Student: The target is an Fh15-like fatty acid-binding protein from Ptychodera flava: MAFVGKWNFDREENMKEFLVAAGAPASAASSIGRTRGSVEYSQAGNSCTIKTVSSEGTLERTFQFGKPFEMEIPGYGKKSMVVASNEGGKLVFRGSGADKITETREVQGDTMVVTLTKPGVDIAGKCFFSIETSRRRK

The starting antibody Fv, numbered sequentially along each chain, is: VH: EVQLQQSGAELVKPGASVKLSCTSSGFTSDNFWMQWVKQRPEEGLEWIGRILIGINYIKYDPKFQGKATITVDTSSNTAYLQLNSLTSEDTALYYCTRLEFKFGSEYDYWGQGTLVTVSA VL: DIQMTQSPASLSASVGETVTITCRASGNEDSAVSWFQQKQGKSPQLLVYSTDDLADGVPSRFSGSGSGTQYSLKINSLQPEDFGTYYCQHFYNSPFTFGGGTKLEIK

Structure prediction before any mutation:
């Protein structure tokens, strides 16, 4: 799976704007920088584990494709039931219920792009991550 | 209570401009969308555009580009719709609406409408 | 830009009947639909958002459904207060275009 490995935060585009437009509390929108760090993917069969390391500590979650699980929407402070799927090589987390936020992850070369969208919100929030390389010298 | 109060009816000549207002009261959310909707007599609804309060992010339906300008004065909790180069096709009832996303739900609120009549 | 084709344009039904109003979207990528009721002389009111979520205070006899290009509003067990005009609205990305409306008359 193209996502397996460790990814370091590079930059974001419109993430605060997305959260504000989607109705996130002002405190949540102002705390976006606290989630900047690294994310590591691992996969065992139909199970995927995502480990996020930031200045606020380590969060690890495991899910199975096609099976609902609880996921906290970034910056929102509430958990929603989501289903993860592989859609054309993209990793898509579709929420249910009132939040209706969709998170899409896509690998583009050495970059992983995470995109947040919500119906009725014209702004997409994006985070860009770079693959961590352990190479020392050429 | 929450309220959207729109400015009074306007009688204007072709070619002129008009600026409509919509004042919010009783609301607690700082981040919301203010939208404008046109309804000609015995016609349906047409979405004009909206502005995100807090970030000042504006979108219009392409057919209203150049016709309509949406602005806001946050100090008075008032949104504005300016209509330029008025023609008889601009004779309509204009609604302001407020959209809030909170508690995982959508809430919309509508003003009473402002009638604009374009007459020679 | 997505256009919404709403049908029927008008509808007559008796109290207690069930009716369905439909909207067809001109495109099917990332679609979501809102539904509004407008009683004569009043501002529109939101009934359904995100295709199938009822707005606060809306009776459970109203329901929305659909996906892709086809969307429906169903009203079970019509009541006298349900007459008026109903509008669908494309509500995923701007422009948020409305359907042409359905005038519902109760016999």
């Amino acid at each position: 799976m193209a996502f397996v490995g460790k990814w370091n935060f590079d930059r974001e585009e419109n993430m605060k704007e997305f959260l504000v437009a989607a109705g996130a509390p002002a405190s949540a929108a102002s705390s976006i920088g606290r989630t900047r760090g690294s994310v590591e993917y691992s996969q065992a069969g139909n199970s995927c584990t995502i480990k996020t390391v930031s200045s606020e500590g380590t969060l690890e979650r495991t899910f199975q494709f096609g099976k609902p699980f609880e996921m906290e929407i970034p910056g929102y402070g509430k958990k929603s039931m989501v289903v993860a799927s592989n859609e054309g090589g993209k990793l898509v987390f579709r929420g249910s219920g009132a939040d209706k936020i969709t998170e899409t992850r896509e690998v583009q070369g050495d970059t992983m792009v995470v995109t947040l969208t919500k119906p009725g919100v014209d702004i997409a929030g994006k985070c860009f991550f770079s693959i961590e390389t352990s190479r020392r010298r050429k | 209570e929450v309220q959207l109060q729109q400015s009074g009816a306007e009688l204007v000549k072709p070619g002129a401009s008009v600026k409509l207002s919509c004042t919010s009261s009783g609301f607690t959310s700082d981040n919301f969308w203010m939208q404008w909707v046109k309804q000609r007599p015995e016609e349906g609804l047409e979405w004009i555009g909206r502005i995100l309060i807090g970030i000042n992010y504006i979108k219009y339906d392409p057919k209203f580009q150049g016709k309509a300008t949406i602005t806001v004065d946050t100090s008075s909790n008032t949104a504005y719709l300016q209509l330029n180069s008025l023609t008889s096709e601009d004779t309509a009832l204009y609604y302001c609406t407020r959209l809030e996303f909170k508690f995982g739900s959508e809430y919309d609120y509508w003003g009473q409408g402002t009638l604009v009549t374009v007459s020679a | 830009d997505i256009q919404m084709t709403q049908s029927p344009a008008s509808l007559s039904a008796s109290v207690g009947e069930t009716v369905t109003i439909t909207c067809r979207a001109s495109g099917n990528e990332d679609s979501a639909v809102s539904w509004f009721q407008q009683k004569q002389g009043k501002s529109p009111q939101l009934l359904v958002y995100s295709t199938d979520d009822l707005a606060d205070g809306v009776p459970s006899r109203f329901s929305g459904s659909g996906s892709g290009t086809q969307y429906s509003l169903k009203i079970n067990s019509l009541q006298p207060e349900d007459f008026g005009t109903y509008y669908c609205q494309h509500f995923y990305n701007s422009p948020f275009t409305f359907g042409g409306g359905t005038k519902l008359e109760i016999k």

Where do they meet?

Tutor: All structures and binding outcomes here are computed, not measured. The heavy chain meets a helical patch at target Glu17 to Ala22, both chains grip the target loop from Lys118 to Ile123, and the light chain also reaches target Lys100.

Student: Does leucine in place of heavy Ile55, with proline in place of heavy Phe103, raise affinity?

Tutor: Yes, predicted affinity improves, and both carry forward. Leu55, like isoleucine, rests against target Glu17. Phe103 only grazes target Lys78, whereas Pro103 nestles against it and Tyr76. Heavy Gly104 gains a backbone hydrogen bond to target Asp99, though light Ser50 leaves target Lys100. Proline may stiffen CDR-H3 usefully, but neither replacement is tested alone.

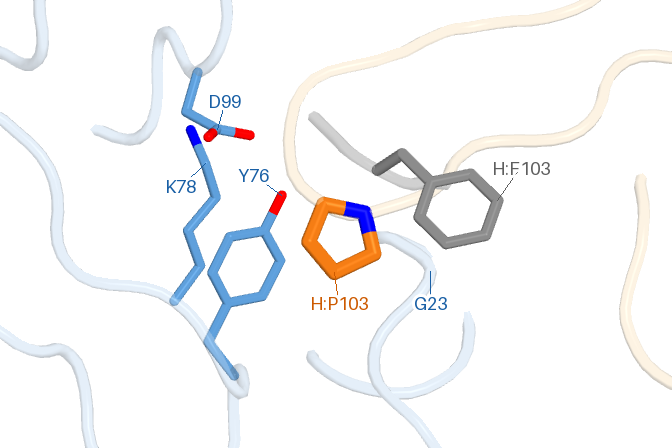
Proline (orange) in place of heavy Phe103 (gray), near target Tyr76, Lys78 and Asp99 (blue). In every panel, a dashed line is a polar contact in that particular model; the discussion ignores those that don't recur across predictions.

Student: Would skipping valine in place of heavy Leu52, with asparagine in place of heavy Tyr57, mean missing a better binder?

Tutor: No, predicted binding declines sharply, with no reliable docking. Leu52 touches target Ala21, while Tyr57 covers target Asp122 and Ile123 and hydrogen-bonds to the Asp122 backbone. The shorter side chains may not reach.

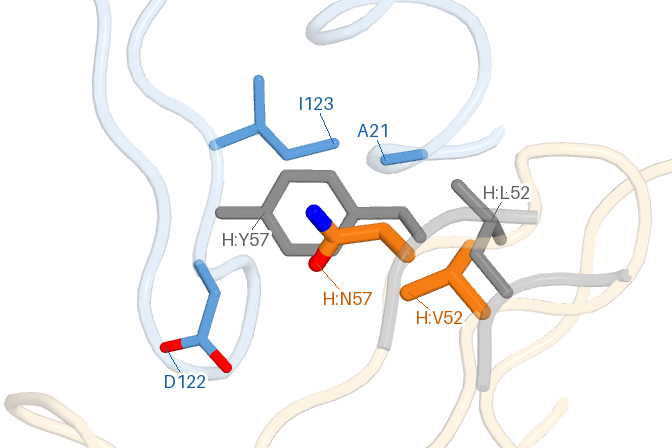
Heavy Val52 and Asn57, overlaid on the earlier pose, near target Ala21, Asp122 and Ile123.

Student: Could serine in place of heavy Leu52, with proline in place of light Ala32, tighten the hold?

Tutor: No, the predicted hold is far looser, and the placement uncertain. Serine lacks leucine's nonpolar bulk for target Ala21, and proline may distort the loop where Ala32 meets target Pro119.

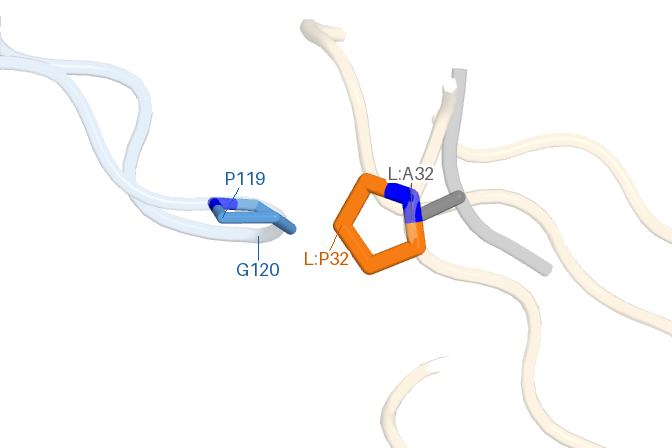
Light Pro32, overlaid on the earlier pose, near target Pro119 and Gly120.

Student: Is glutamate in place of light Asp53, with threonine in place of light Ser94, bad news?

Tutor: Yes, very bad for predicted binding, with no convincing complex. Asp53 forms a salt bridge with target Lys100, and Ser94 hydrogen-bonds to target Asp122 through backbone and side chain. Charge and hydroxyl survive, so the extra length or branching may be at fault.

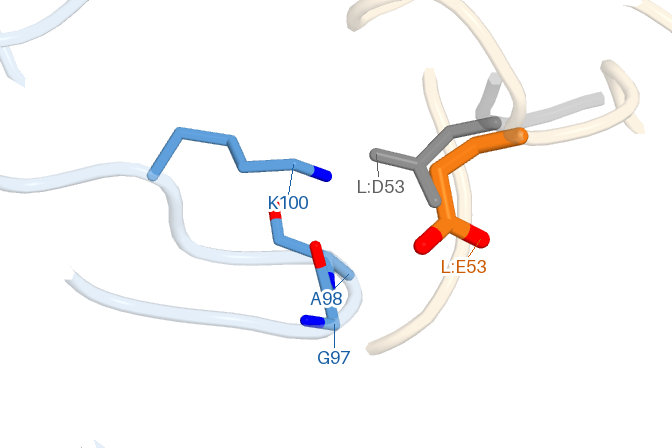
Light Glu53, overlaid on the earlier pose, near target Ala98 and Lys100.

Student: Is leucine in place of heavy Arg50, with arginine in place of light Tyr92, a gain in affinity?

Tutor: No, predicted affinity falls steeply, and no dependable pose emerges. Arg50 pairs with target Asp122 and hydrogen-bonds to the Gly120 backbone; leucine's side chain can do neither. Tyr92's contacts with target Thr117, Pro119 and Gly120 are also at stake.

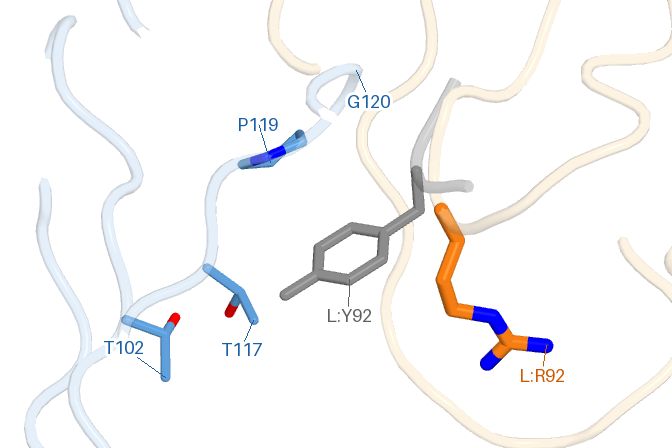
Light Arg92, overlaid on the earlier pose, near target Thr117, Pro119 and Gly120.

Student: I'm tempted to drop tyrosine in place of heavy Trp33, with arginine in place of heavy Ser105. Would I miss a better binder?

Tutor: Yes, keep both; predicted binding improves, making this the best design so far. Trp33 by now only brushes target Ala21 and Asp122, whereas Tyr33 hydrogen-bonds to the Ala21 backbone. Arg105 skims target Ala98, where serine has no steady contact. Light Ser50 regains target Lys100, while heavy Tyr57 loses its hydrogen bond. Tyrosine's bond plausibly helps, but its share is unknown.

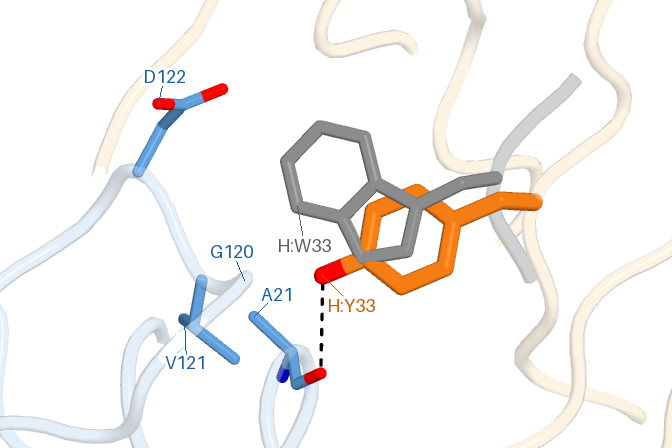
Tyrosine in place of heavy Trp33, near target Ala21 and Asp122.

Student: Could isoleucine in place of heavy Lys102, with tryptophan in place of light Phe91, give a tighter hold?

Tutor: No, the predicted hold stays similar, so neither is kept. Either residue at 102 merely brushes target Gly23 and Asp99. Trp91 preserves the packing on target Pro119 and Gly120 and adds a backbone hydrogen bond to Gly120, so a larger ring seems to fit.

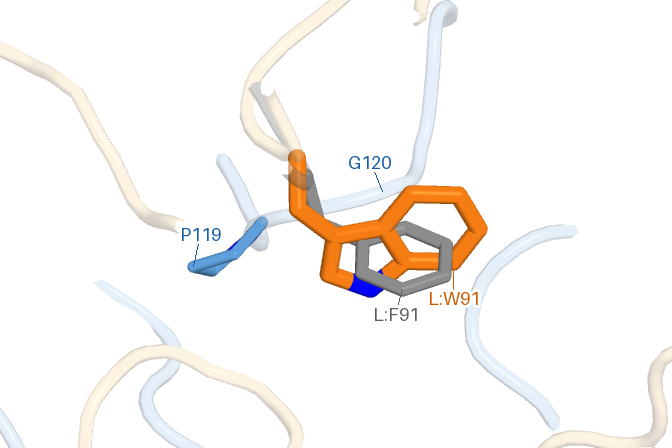
Tryptophan in place of light Phe91, near target Pro119 and Gly120.

Student: Does arginine in place of light Ala32, with glutamine in place of light Tyr49, spell trouble?

Tutor: No, predicted binding is about level, and neither stays. Arg32 keeps target Pro119 and reaches Lys100, though that brings like charges together. Gln49 gives up tyrosine's contact with target Ala98, and light Asp30 loses its salt bridge to target Arg94. Added packing may offset these costs.

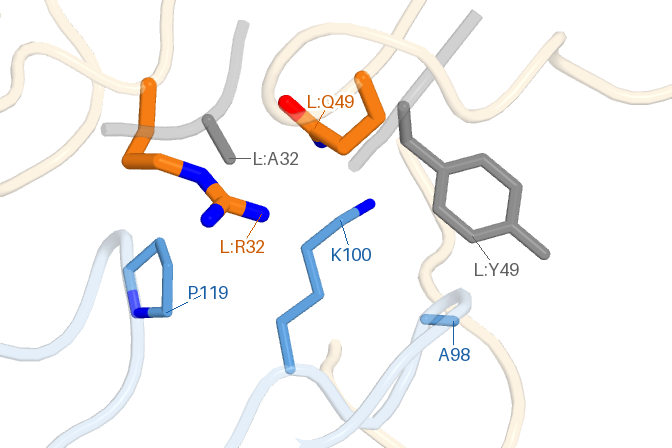
Light Arg32 and Gln49, near target Ala98, Lys100 and Pro119.

Student: Does methionine in place of heavy Tyr33, with valine in place of heavy Arg50, improve affinity?

Tutor: No, predicted affinity drops greatly, with no trustworthy placement. These nonpolar side chains cannot reproduce the polar bonds to target Ala21, Gly120 and Asp122. Both rounds removing Arg50 fare badly, suggesting its charge matters, though each includes another replacement.

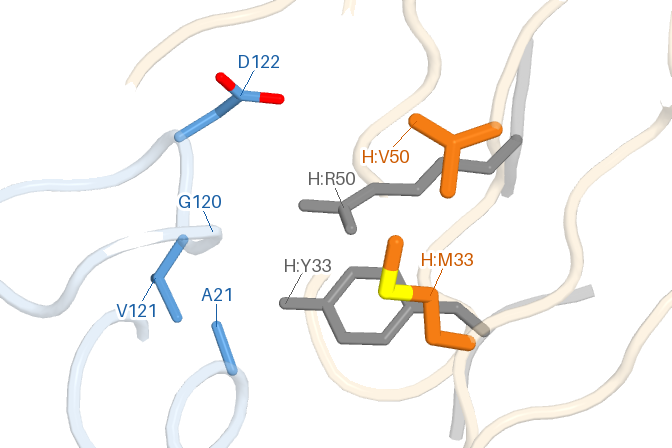
Heavy Met33 and Val50, overlaid on the earlier pose, near target Ala21, Gly120 and Asp122.

Student: Would I lose a better binder by dropping threonine in place of heavy Pro103, with histidine in place of light Phe96?

Tutor: No, predicted binding is much weaker. Thr103 loses proline's contact with target Lys78. Phe96 lies against target Gly120 and Asp122, but the smaller, more polar histidine only grazes Asp122. Light Ala32 also leaves target Pro119.

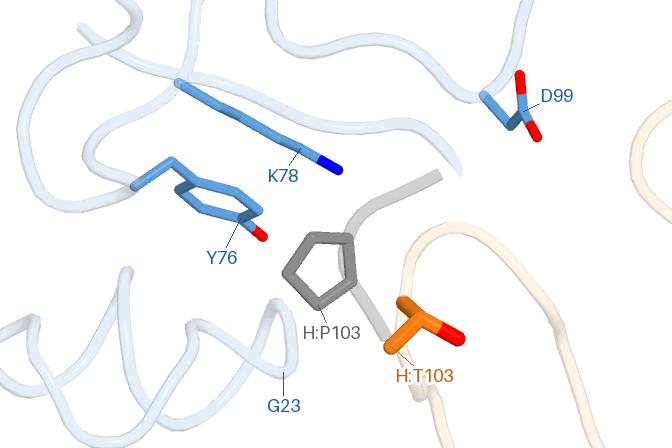
Threonine in place of heavy Pro103, near target Tyr76 and Lys78.

Student: Might isoleucine in place of light Tyr92, with histidine in place of light Phe96, grip more tightly?

Tutor: No, the predicted grip is much looser. Ile92 keeps the backbone bond to target Gly120 and adds packing on Pro119, but His96 again scarcely touches the target, making it the likelier culprit. Heavy Tyr57 regains its hydrogen bond, while heavy Tyr33 and light Asp30 lose their bonds.

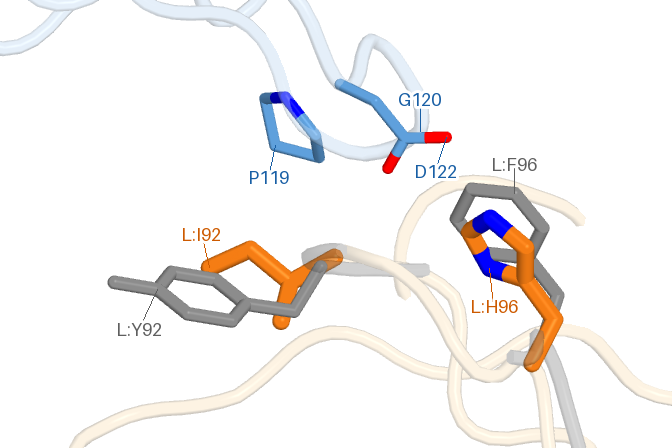
Light Ile92 and His96, near target Pro119, Gly120 and Asp122.

Student: Is tyrosine in place of light Ser50, with leucine in place of light Asp52, bad news?

Tutor: Neither good nor bad for predicted binding, so both are left behind. Tyr50 trades serine's hydrogen bond to the target Ala98 backbone for one to Pro119, and packs against Pro119 and Lys100. Leu52 forfeits the salt bridge to Lys100. The effects may cancel.

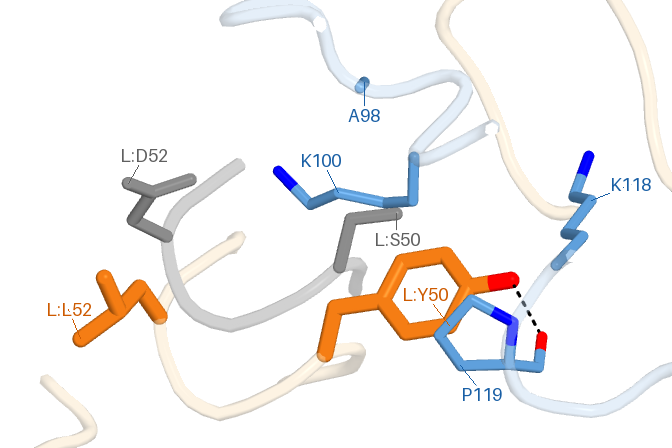
Light Tyr50 and Leu52, near target Ala98, Lys100 and Pro119.

Student: Does affinity gain from phenylalanine in place of heavy Asn31, with proline in place of light Phe96?

Tutor: No, predicted affinity is greatly reduced. Phe31 meets target Val20 as asparagine does, but Pro96 makes no steady contact, and light Tyr92 loses its backbone bond to target Gly120. Heavy Tyr33 switches from target Ala21 to Asp122. Phenylalanine at 96 seems to support the grip on this loop.

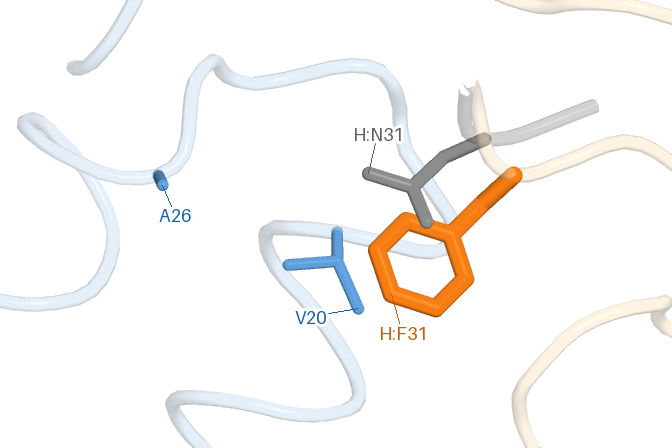
Phenylalanine in place of heavy Asn31, near target Val20 and Ala26.

Student: Would omitting valine in place of heavy Pro103, with tyrosine in place of light Phe91, cost me a better binder?

Tutor: No, predicted binding declines severely. Val103 keeps target Lys78 and adds Tyr76; Tyr91 loses target Pro119 but gains a backbone bond to Gly120. These contacts don't explain so large a drop. Losing proline's rigidity might, and would also fit the threonine round.

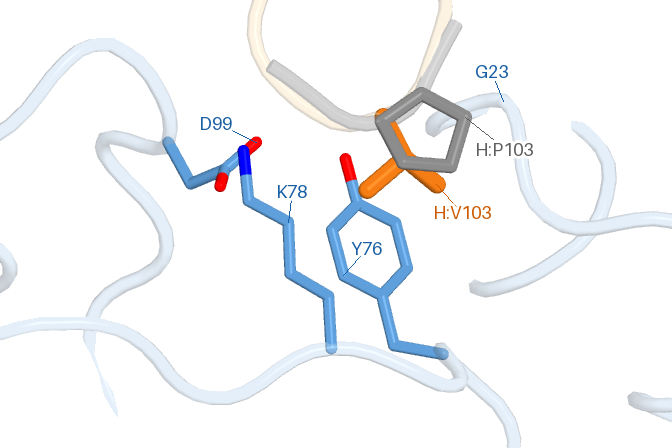
Valine in place of heavy Pro103, near target Tyr76 and Lys78.

Student: Could isoleucine in place of heavy Phe101, with tryptophan in place of light Tyr92, strengthen the hold?

Tutor: No, the predicted hold is similar, and neither is kept. Ile101 retains target Ala22 and Lys118 but loses Val121. Trp92 keeps the Gly120 backbone bond and adds packing on Pro119. Nearby, heavy Lys102 gains a backbone bond to target Lys118 while heavy Gly104 loses its bond to Asp99, perhaps an even trade.

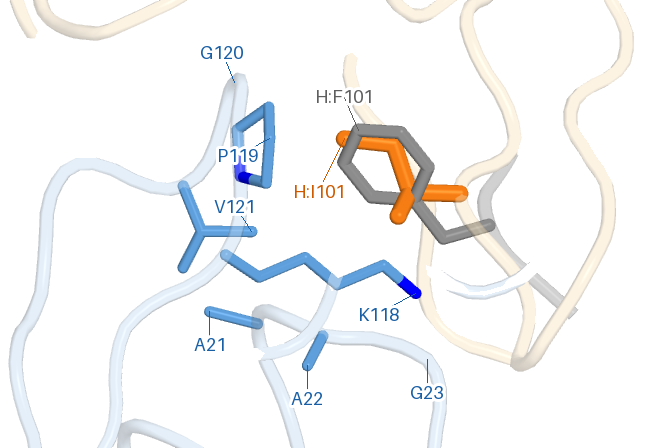
Isoleucine in place of heavy Phe101, near target Ala22, Lys118 and Val121.

Student: Which design is best overall?

Tutor: The one from round six, with heavy Tyr33, Leu55, Pro103 and Arg105. It is predicted to bind better than the start, with moderate confidence in its interface: VH: EVQLQQSGAELVKPGASVKLSCTSSGFTSDNFYMQWVKQRPEEGLEWIGRILIGLNYIKYDPKFQGKATITVDTSSNTAYLQLNSLTSEDTALYYCTRLEFKPGREYDYWGQGTLVTVSA VL: DIQMTQSPASLSASVGETVTITCRASGNEDSAVSWFQQKQGKSPQLLVYSTDDLADGVPSRFSGSGSGTQYSLKINSLQPEDFGTYYCQHFYNSPFTFGGGTKLEIK

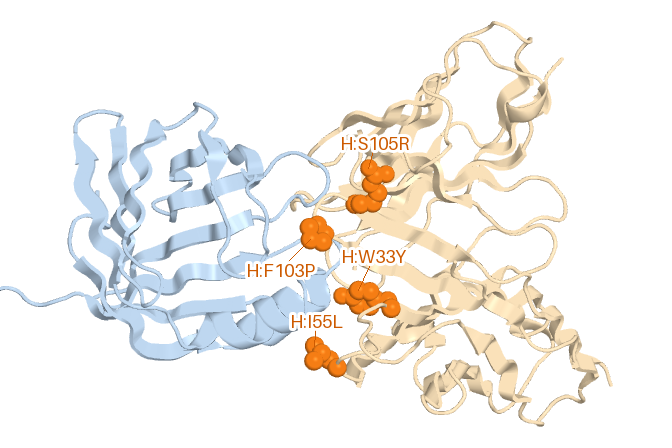
The final complex, target pale blue and binder pale orange, with changed side chains as orange spheres.

Student: What does this target want from a binder?

Tutor: The predictions favor a close grip on target Pro119 to Asp122: positive heavy Arg50 and small, polar light Ser94 at Asp122, with light Phe96 and a ring at light 91 against Gly120. On the helical patch, they favor heavy Tyr33's hydrogen bond and nonpolar packing from heavy Leu52, Leu55 and position 101. Beside target Lys78, they favor heavy Pro103.

Heavy 102 and light 49, 50 and 52 appear more forgiving. Since every replacement comes paired, the cautions are inferences: avoid making heavy Arg50 nonpolar, shrinking heavy Leu52, replacing heavy Pro103 or light Phe96, or enlarging light Asp53 and Ser94 together.